# Fitting a minibinder to an autoinducer binding domain

How does a small protein grip a surface that is part grease and part polar? The site here, on an autoinducer binding domain-containing protein from Tritonibacter mobilis, spans two helical stretches where hydrophobic side chains lie beside hydroxyls, amides and charges. A binder has to cover the former without stranding the latter away from water.

None of these binders has been made or assayed, so every structure and outcome below is computed.

Target sequence: MHAPFDLMVDITEAPSLDAKYEIFSSFIEAEYGYVGVNYVLFTDTRSLQGIHSNHVSKRSGLPGEWREIYQRNNYARDDLGMRMGALAHQPILQSSFYRLLHEEKLPQNLARVVGGVRDFVSSGVVIPLEANGVRAVVGLYDTSGKIANHDARFERDRTIIQTLANHLYMCSD

Starting binder, 66 residues: MSRKELFLIAFVKQASRDSGKKMDIEDVSLDDLDKILDDNGLEEDFKEDLKETFVEYLKSKEEDDE

Predicted complex (target, then binder):
């Protein structure tokens, strides 16, 4: 029951962004079962539709196989999750993107990326973060398939998870 | 500020954003906090710990004002 309190201080005191990310990612995996944590910092919002060239830093816990496919095919240009994470003010469930794909409501370029990541990620959430005019996105993903009933569990846990993610962002100068 | 107070302040701020209600920790009653904790499905031991922290935070703030 004391883990969230200690986590916030540990993130604050960690000496680097890599260390802060690892502390956050390890806790999220241990407490909530996500195996796959993305953390992306942006310098401004003017280029969010072409965002891969404008982020300050990106850390990804997604499988290397997916990251290779993503880079090789320039999926950053057509990443709906990244676009919506950069523009939204509330978390977006990964299942919402999969529903759009299933309902054939996505243009082909976006459908390719959503369909591609579905092979690696069964569920998850994209969490937009904003403070002081700098925007960040945290993606929490289930790459192991072990999170039963993810969307309902996230709805239960979302305030704590977002509190911790915002703390990571506030400490990421 | 203690580790628990840091979390409490950040948690109330996040709950404010989620509800759309503008809430500052200093304007939140214990009854308000109890409702926020119940609405977020937190474990009973965790809720009790946060409520104790809240009471101690308010007490320390009143002592500083004197």
């Amino acid at each position: 029951m004391h883990a969230p309190f200690d986590l916030m201080v540990d993130i604050t005191e960690a000496p680097s962004l890599d260390a802060k990310y690892e502390i956050f990612s390890s806790f999220i995996e241990a407490e909530y079962g996500y195996v796959g944590v993305n953390y992306v910092l942006f310098t401004d919002t003017r280029s969010l539709q072409g965002i891969h060239s404008n982020h300050v830093s990106k850390r990804s816990g997604l499988p290397g196989e997916w990251r290779e496919i993503y880079q090789r095919n320039n999926y950053a240009r057509d990443d709906l999750g990244m676009r919506m994470g950069a523009l939204a003010h509330q978390p977006i469930l990964q299942s919402s993107f999969y529903r759009l794909l299933h309902e054939e409501k996505l243009p082909q370029n976006l459908a390719r990326v959503v369909g591609g990541v579905r092979d690696f990620v069964s569920s998850g959430v994209v969490i937009p973060l904003e403070a002081n005019g700098v925007r960040a996105v945290v993606g929490l993903y289930d790459t192991s398939g072990k999170i039963a009933n993810h969307d309902a569990r996230f709805e239960r846990d979302r305030t704590i998870i977002q509190t911790l993610a915002n703390h990571l962002y506030m400490c990421s100068d | 500020m203690s580790r628990k107070e840091l979390f409490l302040i950040a948690f109330v701020k996040q709950a404010s954003r989620d509800s759309g209600k503008k809430m500052d920790i200093e304007d939140v009653s214990l009854d308000d906090l109890d409702k926020i904790l119940d609405d977020n499905g937190l474990e009973e031991d965790f809720k009790e710990d946060l409520k104790e922290t809240f009471v101690e935070y308010l007490k320390s703030k009143e002592e500083d004002d004197e």

On the binder's first helix, F7 and F11 lie against the target, flanked by polar contacts from R3, Q14 and D18. N40 ends the second helix, L42 sits in the following loop, and F46 and L50 reach in from the third helix. Each mutant is compared with the parent sequence, the best design so far. Swaps are always in the binder, and target residues are labelled as such.

## 1. R17N and N40Q

With R17N and N40Q, predicted binding is essentially unchanged. In the parent, R17 only grazes target Q90 and N166, while N40 hydrogen-bonds to target T159. The mutant's placement is uncertain, so we cannot tell whether the longer glutamine keeps that bond. The parent stays.

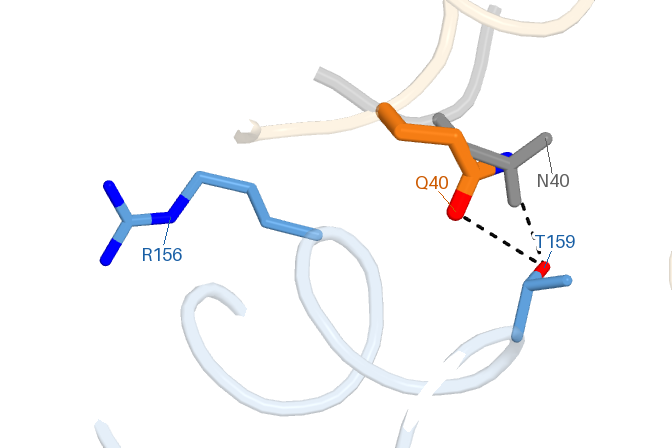
N40Q near target R156 and T159, with the old side chain gray, the new one orange and target residues blue. In every panel, a dashed line is a polar contact in that particular model; the text counts only contacts that most of the models share.

## 2. E5Q

E5Q is predicted to be tolerated, with no real gain. Neither side chain makes lasting contact with the target from this first-helix position, which probably explains why losing the charge matters so little. E5 is retained.

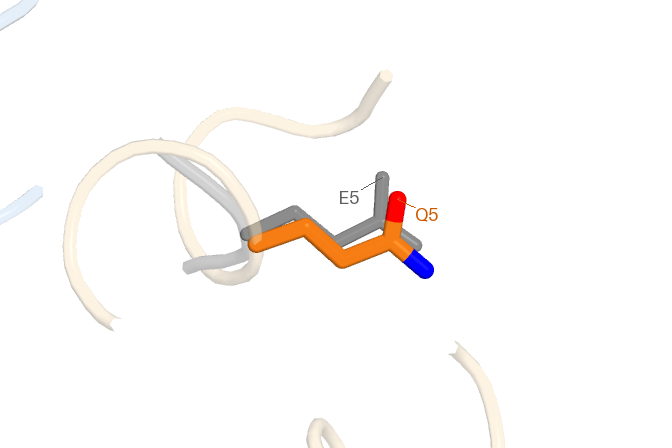
E5Q, with no target residue close enough to draw.

## 3. K4Q and D49Q

The calculation is indifferent to K4Q plus D49Q. Glutamine rests against target F5 as K4 did, and position 49, on the third helix, still just brushes the same ring. These contacts seem not to need a charge. Neither swap is kept.

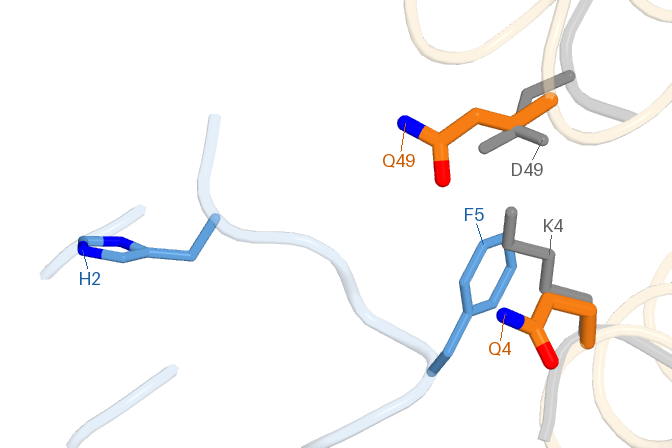
K4Q and D49Q beside target H2 and F5.

## 4. F7Y and F46I

F7Y with F46I is predicted to weaken binding. The parent's F7 nestles among target P4, F5, M8 and T163, and F46 also covers target P4 and F5. The mutant cannot be positioned reliably. Burying a tyrosine hydroxyl could be costly, as could fitting in a branched isoleucine, but the pair is rejected without either being singled out.

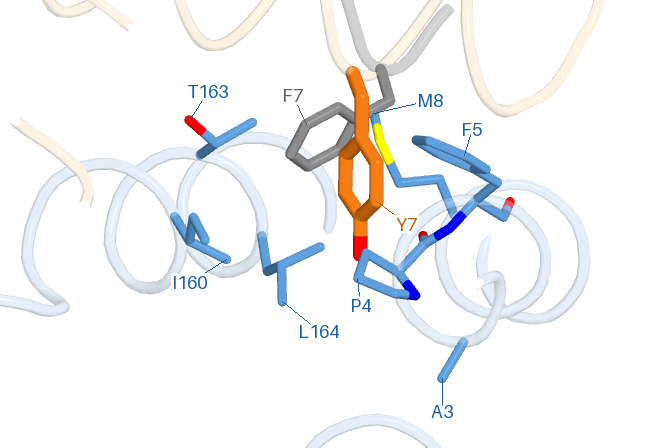
F7Y laid onto the parent's pose, among target A3, P4, F5, M8, I160, T163 and L164.

## 5. G41A

G41A leaves predicted binding about where it was. The loop glycine hardly reaches target R156, whereas alanine leans on it and forms a backbone-to-backbone hydrogen bond. Binder D49 also gains a bond to target H2. The contacts do not explain why these additions bring no benefit, and G41 remains.

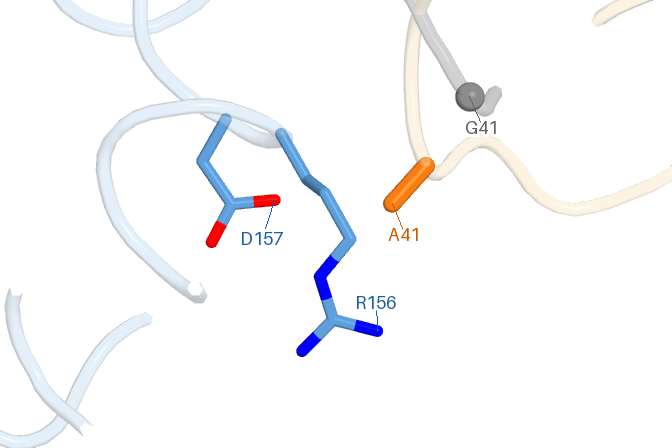
G41A next to target R156 and D157.

## 6. D45T and L50N

The combination of D45T and L50N is disfavored by the calculation. Both lie on the third helix, where D45 has no persistent partner and L50 sits against target F5. No dependable pose emerges, but a polar amide is plausibly a poor substitute for leucine beside that ring. Both swaps are dropped.

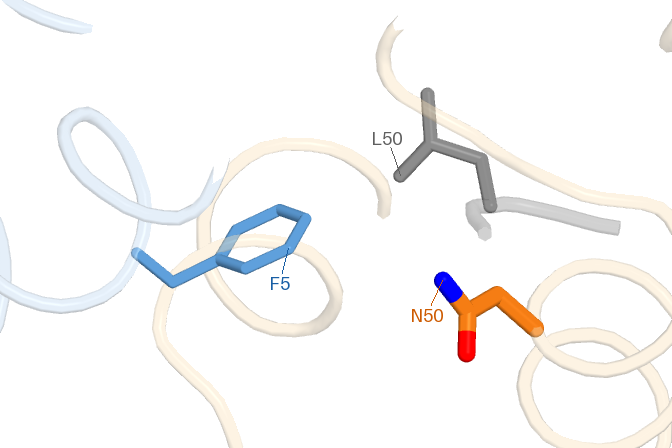
L50N laid onto the parent's pose, beside target F5.

## 7. A10G and E56S

Together, A10G and E56S are predicted to strengthen binding. A10, on the first helix, skims target M8 and T163, and glycine keeps only the latter contact. Position 56 stays clear of the target. Meanwhile, binder F7 reaches target L164, F46 reaches target A3, and D49 settles against target F5.

Glycine usually destabilizes a helix, but removing a methyl group may let this one sit more snugly. This mutant alone cannot separate the swaps, and both enter the parent sequence.

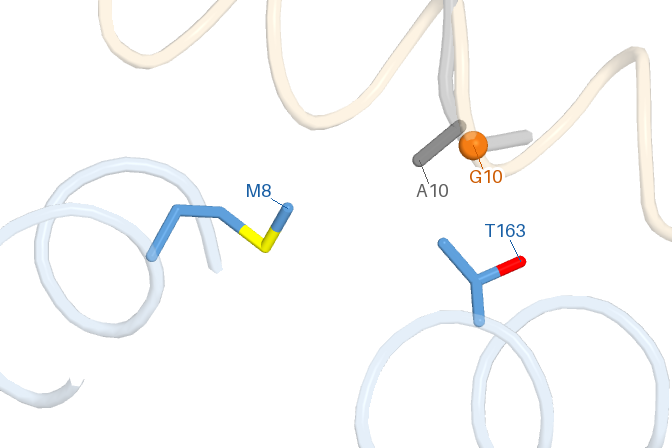
A10G facing target M8 and T163.

## 8. D18N

D18N is strongly favored by the calculation. Aspartate on the first helix hydrogen-bonds to target T159, and asparagine keeps that bond while adding one to target Q162. The side chains are nearly the same shape, but an amide can donate hydrogen bonds as well as accept them, and is cheaper to remove from water. Those differences probably underlie the large gain. N18 joins the parent.

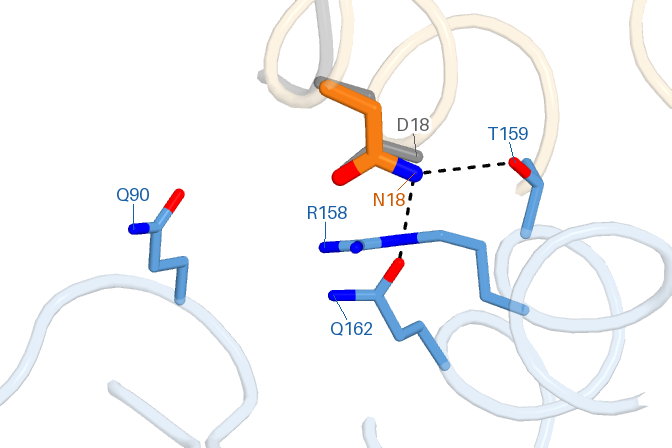
D18N among target Q90, R158, T159 and Q162.

## 9. R3W and A15H

Predicted binding is reduced by R3W with A15H. R3 lies across target F5 and V9 and forms a salt bridge with target D6, while tryptophan keeps only the V9 contact. Position 15 remains marginal to target T159.

Elsewhere, binder N18 bonds to target R158, and F46 and D49 meet target H2, but F7 loses target I160. The missing salt bridge is a plausible cause of the decline, though not an isolated one. The parent stands.

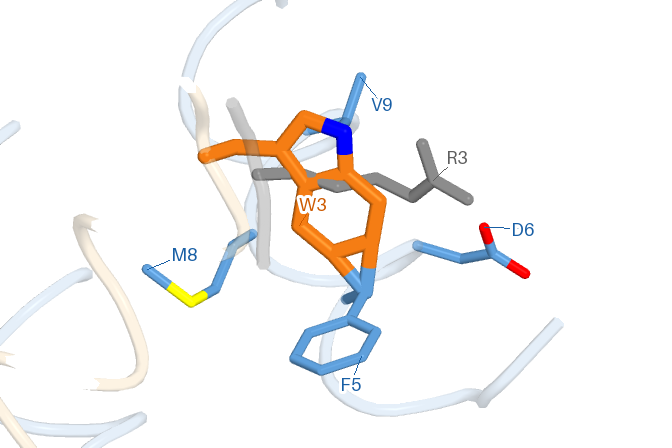
R3W near target F5, D6, M8 and V9.

## 10. R3E and F11D

R3E plus F11D is predicted to be severely damaging. In the parent, R3 pairs with target D6, and F11 covers target T159 and I160. The mutant's pose is unresolved, but the swaps would presumably put one carboxylate near another and replace a hydrophobic ring with a charge. Either could hurt, and neither is adopted.

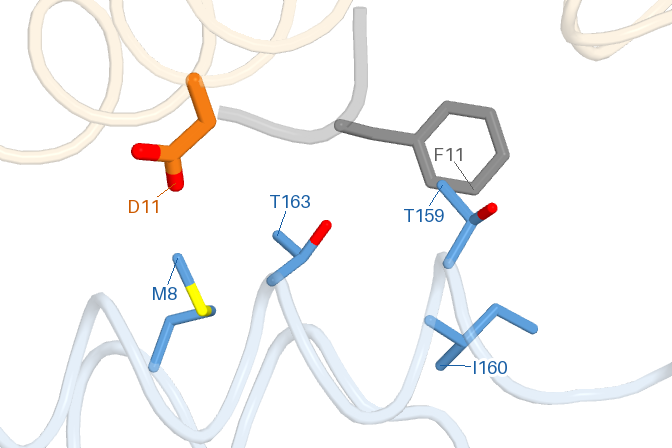
F11D laid onto the parent's pose, near target M8, T159, I160 and T163.

## 11. G10A

Restoring alanine with G10A is predicted to weaken binding. The light touch on target M8 returns, and binder F7 loses target L164. Because S56 is still present, this isolates the benefit of glycine and suggests that even a methyl group keeps F7 from seating fully. G10 stays.

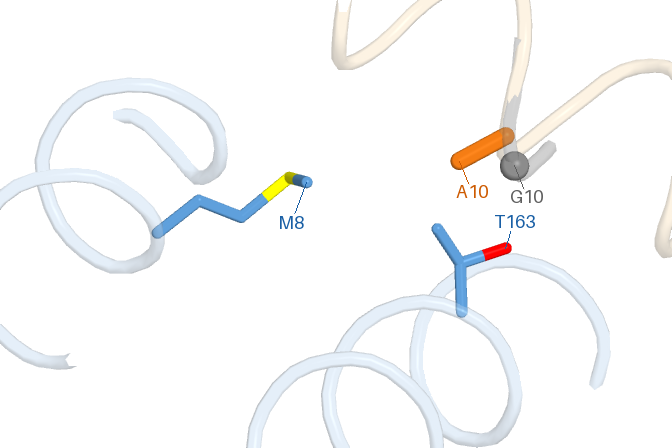
G10A beside target M8 and T163.

## 12. G10Q and L42E

With G10Q and L42E, predicted binding is sharply reduced. Glutamine makes only glancing contact with target M8 and T163, at a position where alanine was already unfavorable. Glutamate still lies against target I160, as the loop leucine did, but brings negative charge close to target D157. Binder N40 also loses its packing against target T159. Crowding and repulsion may both contribute, and the mutant is discarded.

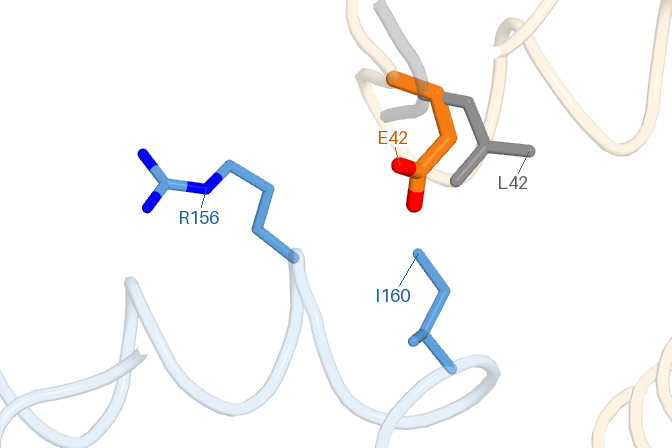
L42E near target R156 and I160.

## 13. Q14Y and L42V

The calculation disfavors Q14Y paired with L42V. Like Q14, tyrosine contacts target Q162 and hydrogen-bonds to target N166, but its packing shifts from target T159 toward T163 and N166. The shorter valine scarcely reaches target I160.

Binder N18 gains target R158 and F46 gains target H2, yet F7 loses target P4 and I160. Looser hydrophobic packing may outweigh the new contacts at the edges. The parent is unchanged.

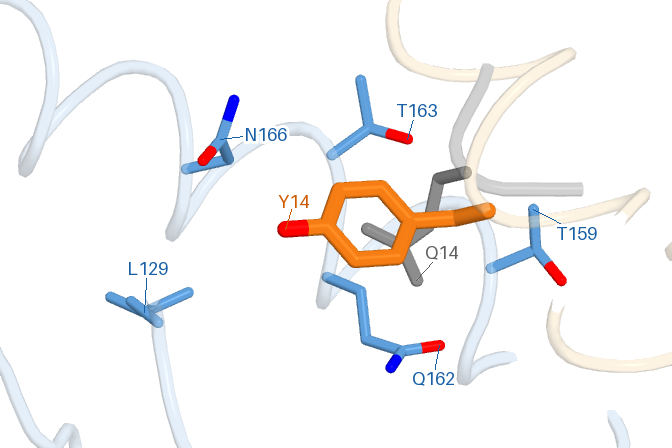
Q14Y among target L129, T159, Q162, T163 and N166.

## 14. G41R and L50A

G41R with L50A is predicted to weaken binding greatly. Arginine makes fuller contact with target R156 than glycine does, but sets two positive charges side by side. Alanine loses leucine's hold on target F5. Binder F7, L42 and F46 also lose target L164, I160 and P4, respectively. Repulsion and lost packing are both credible causes, and neither swap survives.

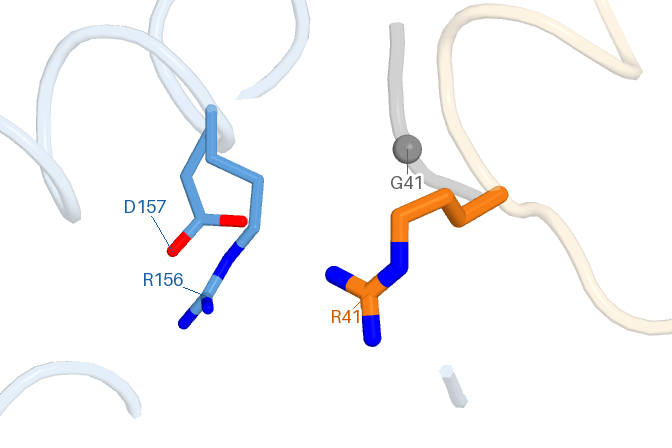
G41R beside target R156 and D157.

## 15. G41H and F46M

G41H with F46M is predicted to be advantageous. Where glycine made only faint contact, histidine rests on target R156 and hydrogen-bonds to its backbone. Flexible methionine preserves phenylalanine's contacts with target P4 and F5.

A largely neutral histidine may gain contact without arginine's repulsion. However, alanine also added contact here to no effect, so methionine could deserve some or all of the credit. Both swaps pass into the parent.

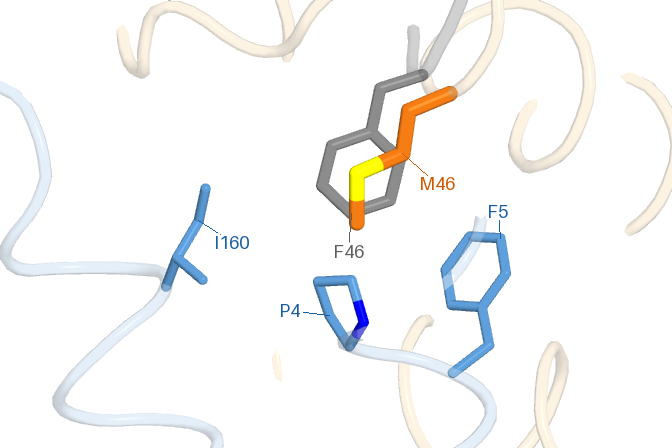
F46M near target P4, F5 and I160.

## 16. D32E

Predicted binding is effectively unchanged by D32E. This second-helix position has no regular contact with the target before or after, so the extra methylene probably has nothing to act on. D32 is kept.

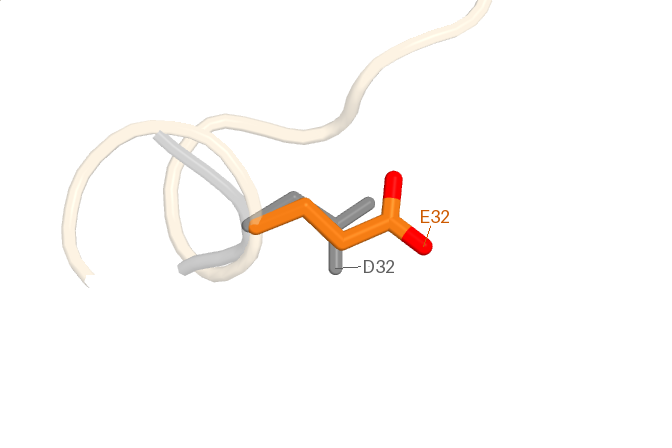
D32E, with no target residue within drawing range.

## 17. F11H and D45L

F11H together with D45L is heavily disfavored by the calculation. The parent's F11 covers target T159 and I160, while D45 just brushes target M1. The mutant has no trustworthy pose. Histidine, like aspartate earlier, may be too polar for position 11, though both were accompanied by another swap. The parent is retained.

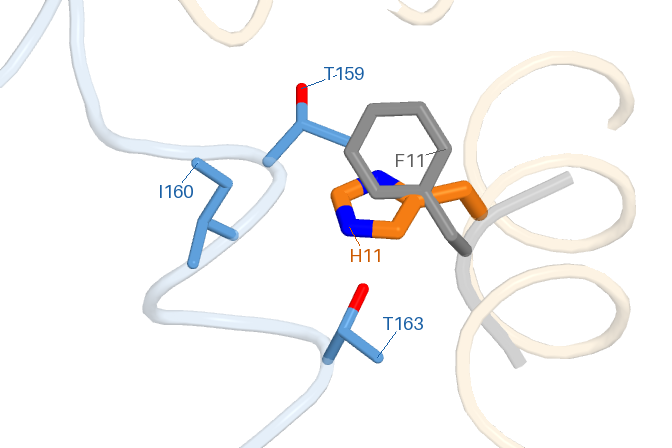
F11H laid onto the parent's pose, near target T159, I160 and T163.

## What this target wants

The best design is mutant 15, carrying A10G, D18N, G41H, F46M and E56S. Its interface is modelled with confidence, and its predicted binding is far better than that of the starting binder.

Final binder: MSRKELFLIGFVKQASRNSGKKMDIEDVSLDDLDKILDDNHLEEDMKEDLKETFVSYLKSKEEDDE

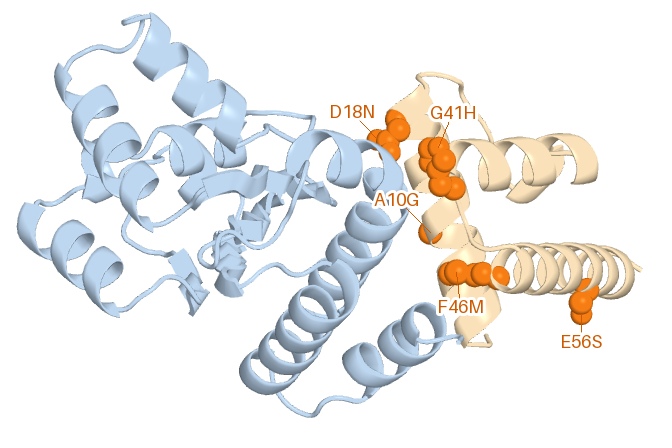
The final complex, with the target pale blue, the binder pale orange and side chains that differ from the start as orange spheres.

The predictions favor a hydrophobic center. Binder F7 fits among target P4, F5, M8, I160, T163 and L164, apparently helped by the absence of a side chain at G10. F11 and L42 cover target I160, while M46 and L50 cover target F5.

Around that center, they favor matched polar groups. The clearest case is binder N18, whose neutral amide bonds to target T159 and Q162. Q14 engages target Q162 and N166, and N40 engages target T159. R3 supplies a positive partner for target D6, H41 meets the backbone of target R156, and D49 bonds to target H2.

The calculations argue against adding a side chain at binder position 10. With less certainty, since these swaps came in pairs, they also discourage polar replacements at 7, 11 and 50, shortening L42 or L50, giving up R3, and placing like charges near target D6, R156 or D157.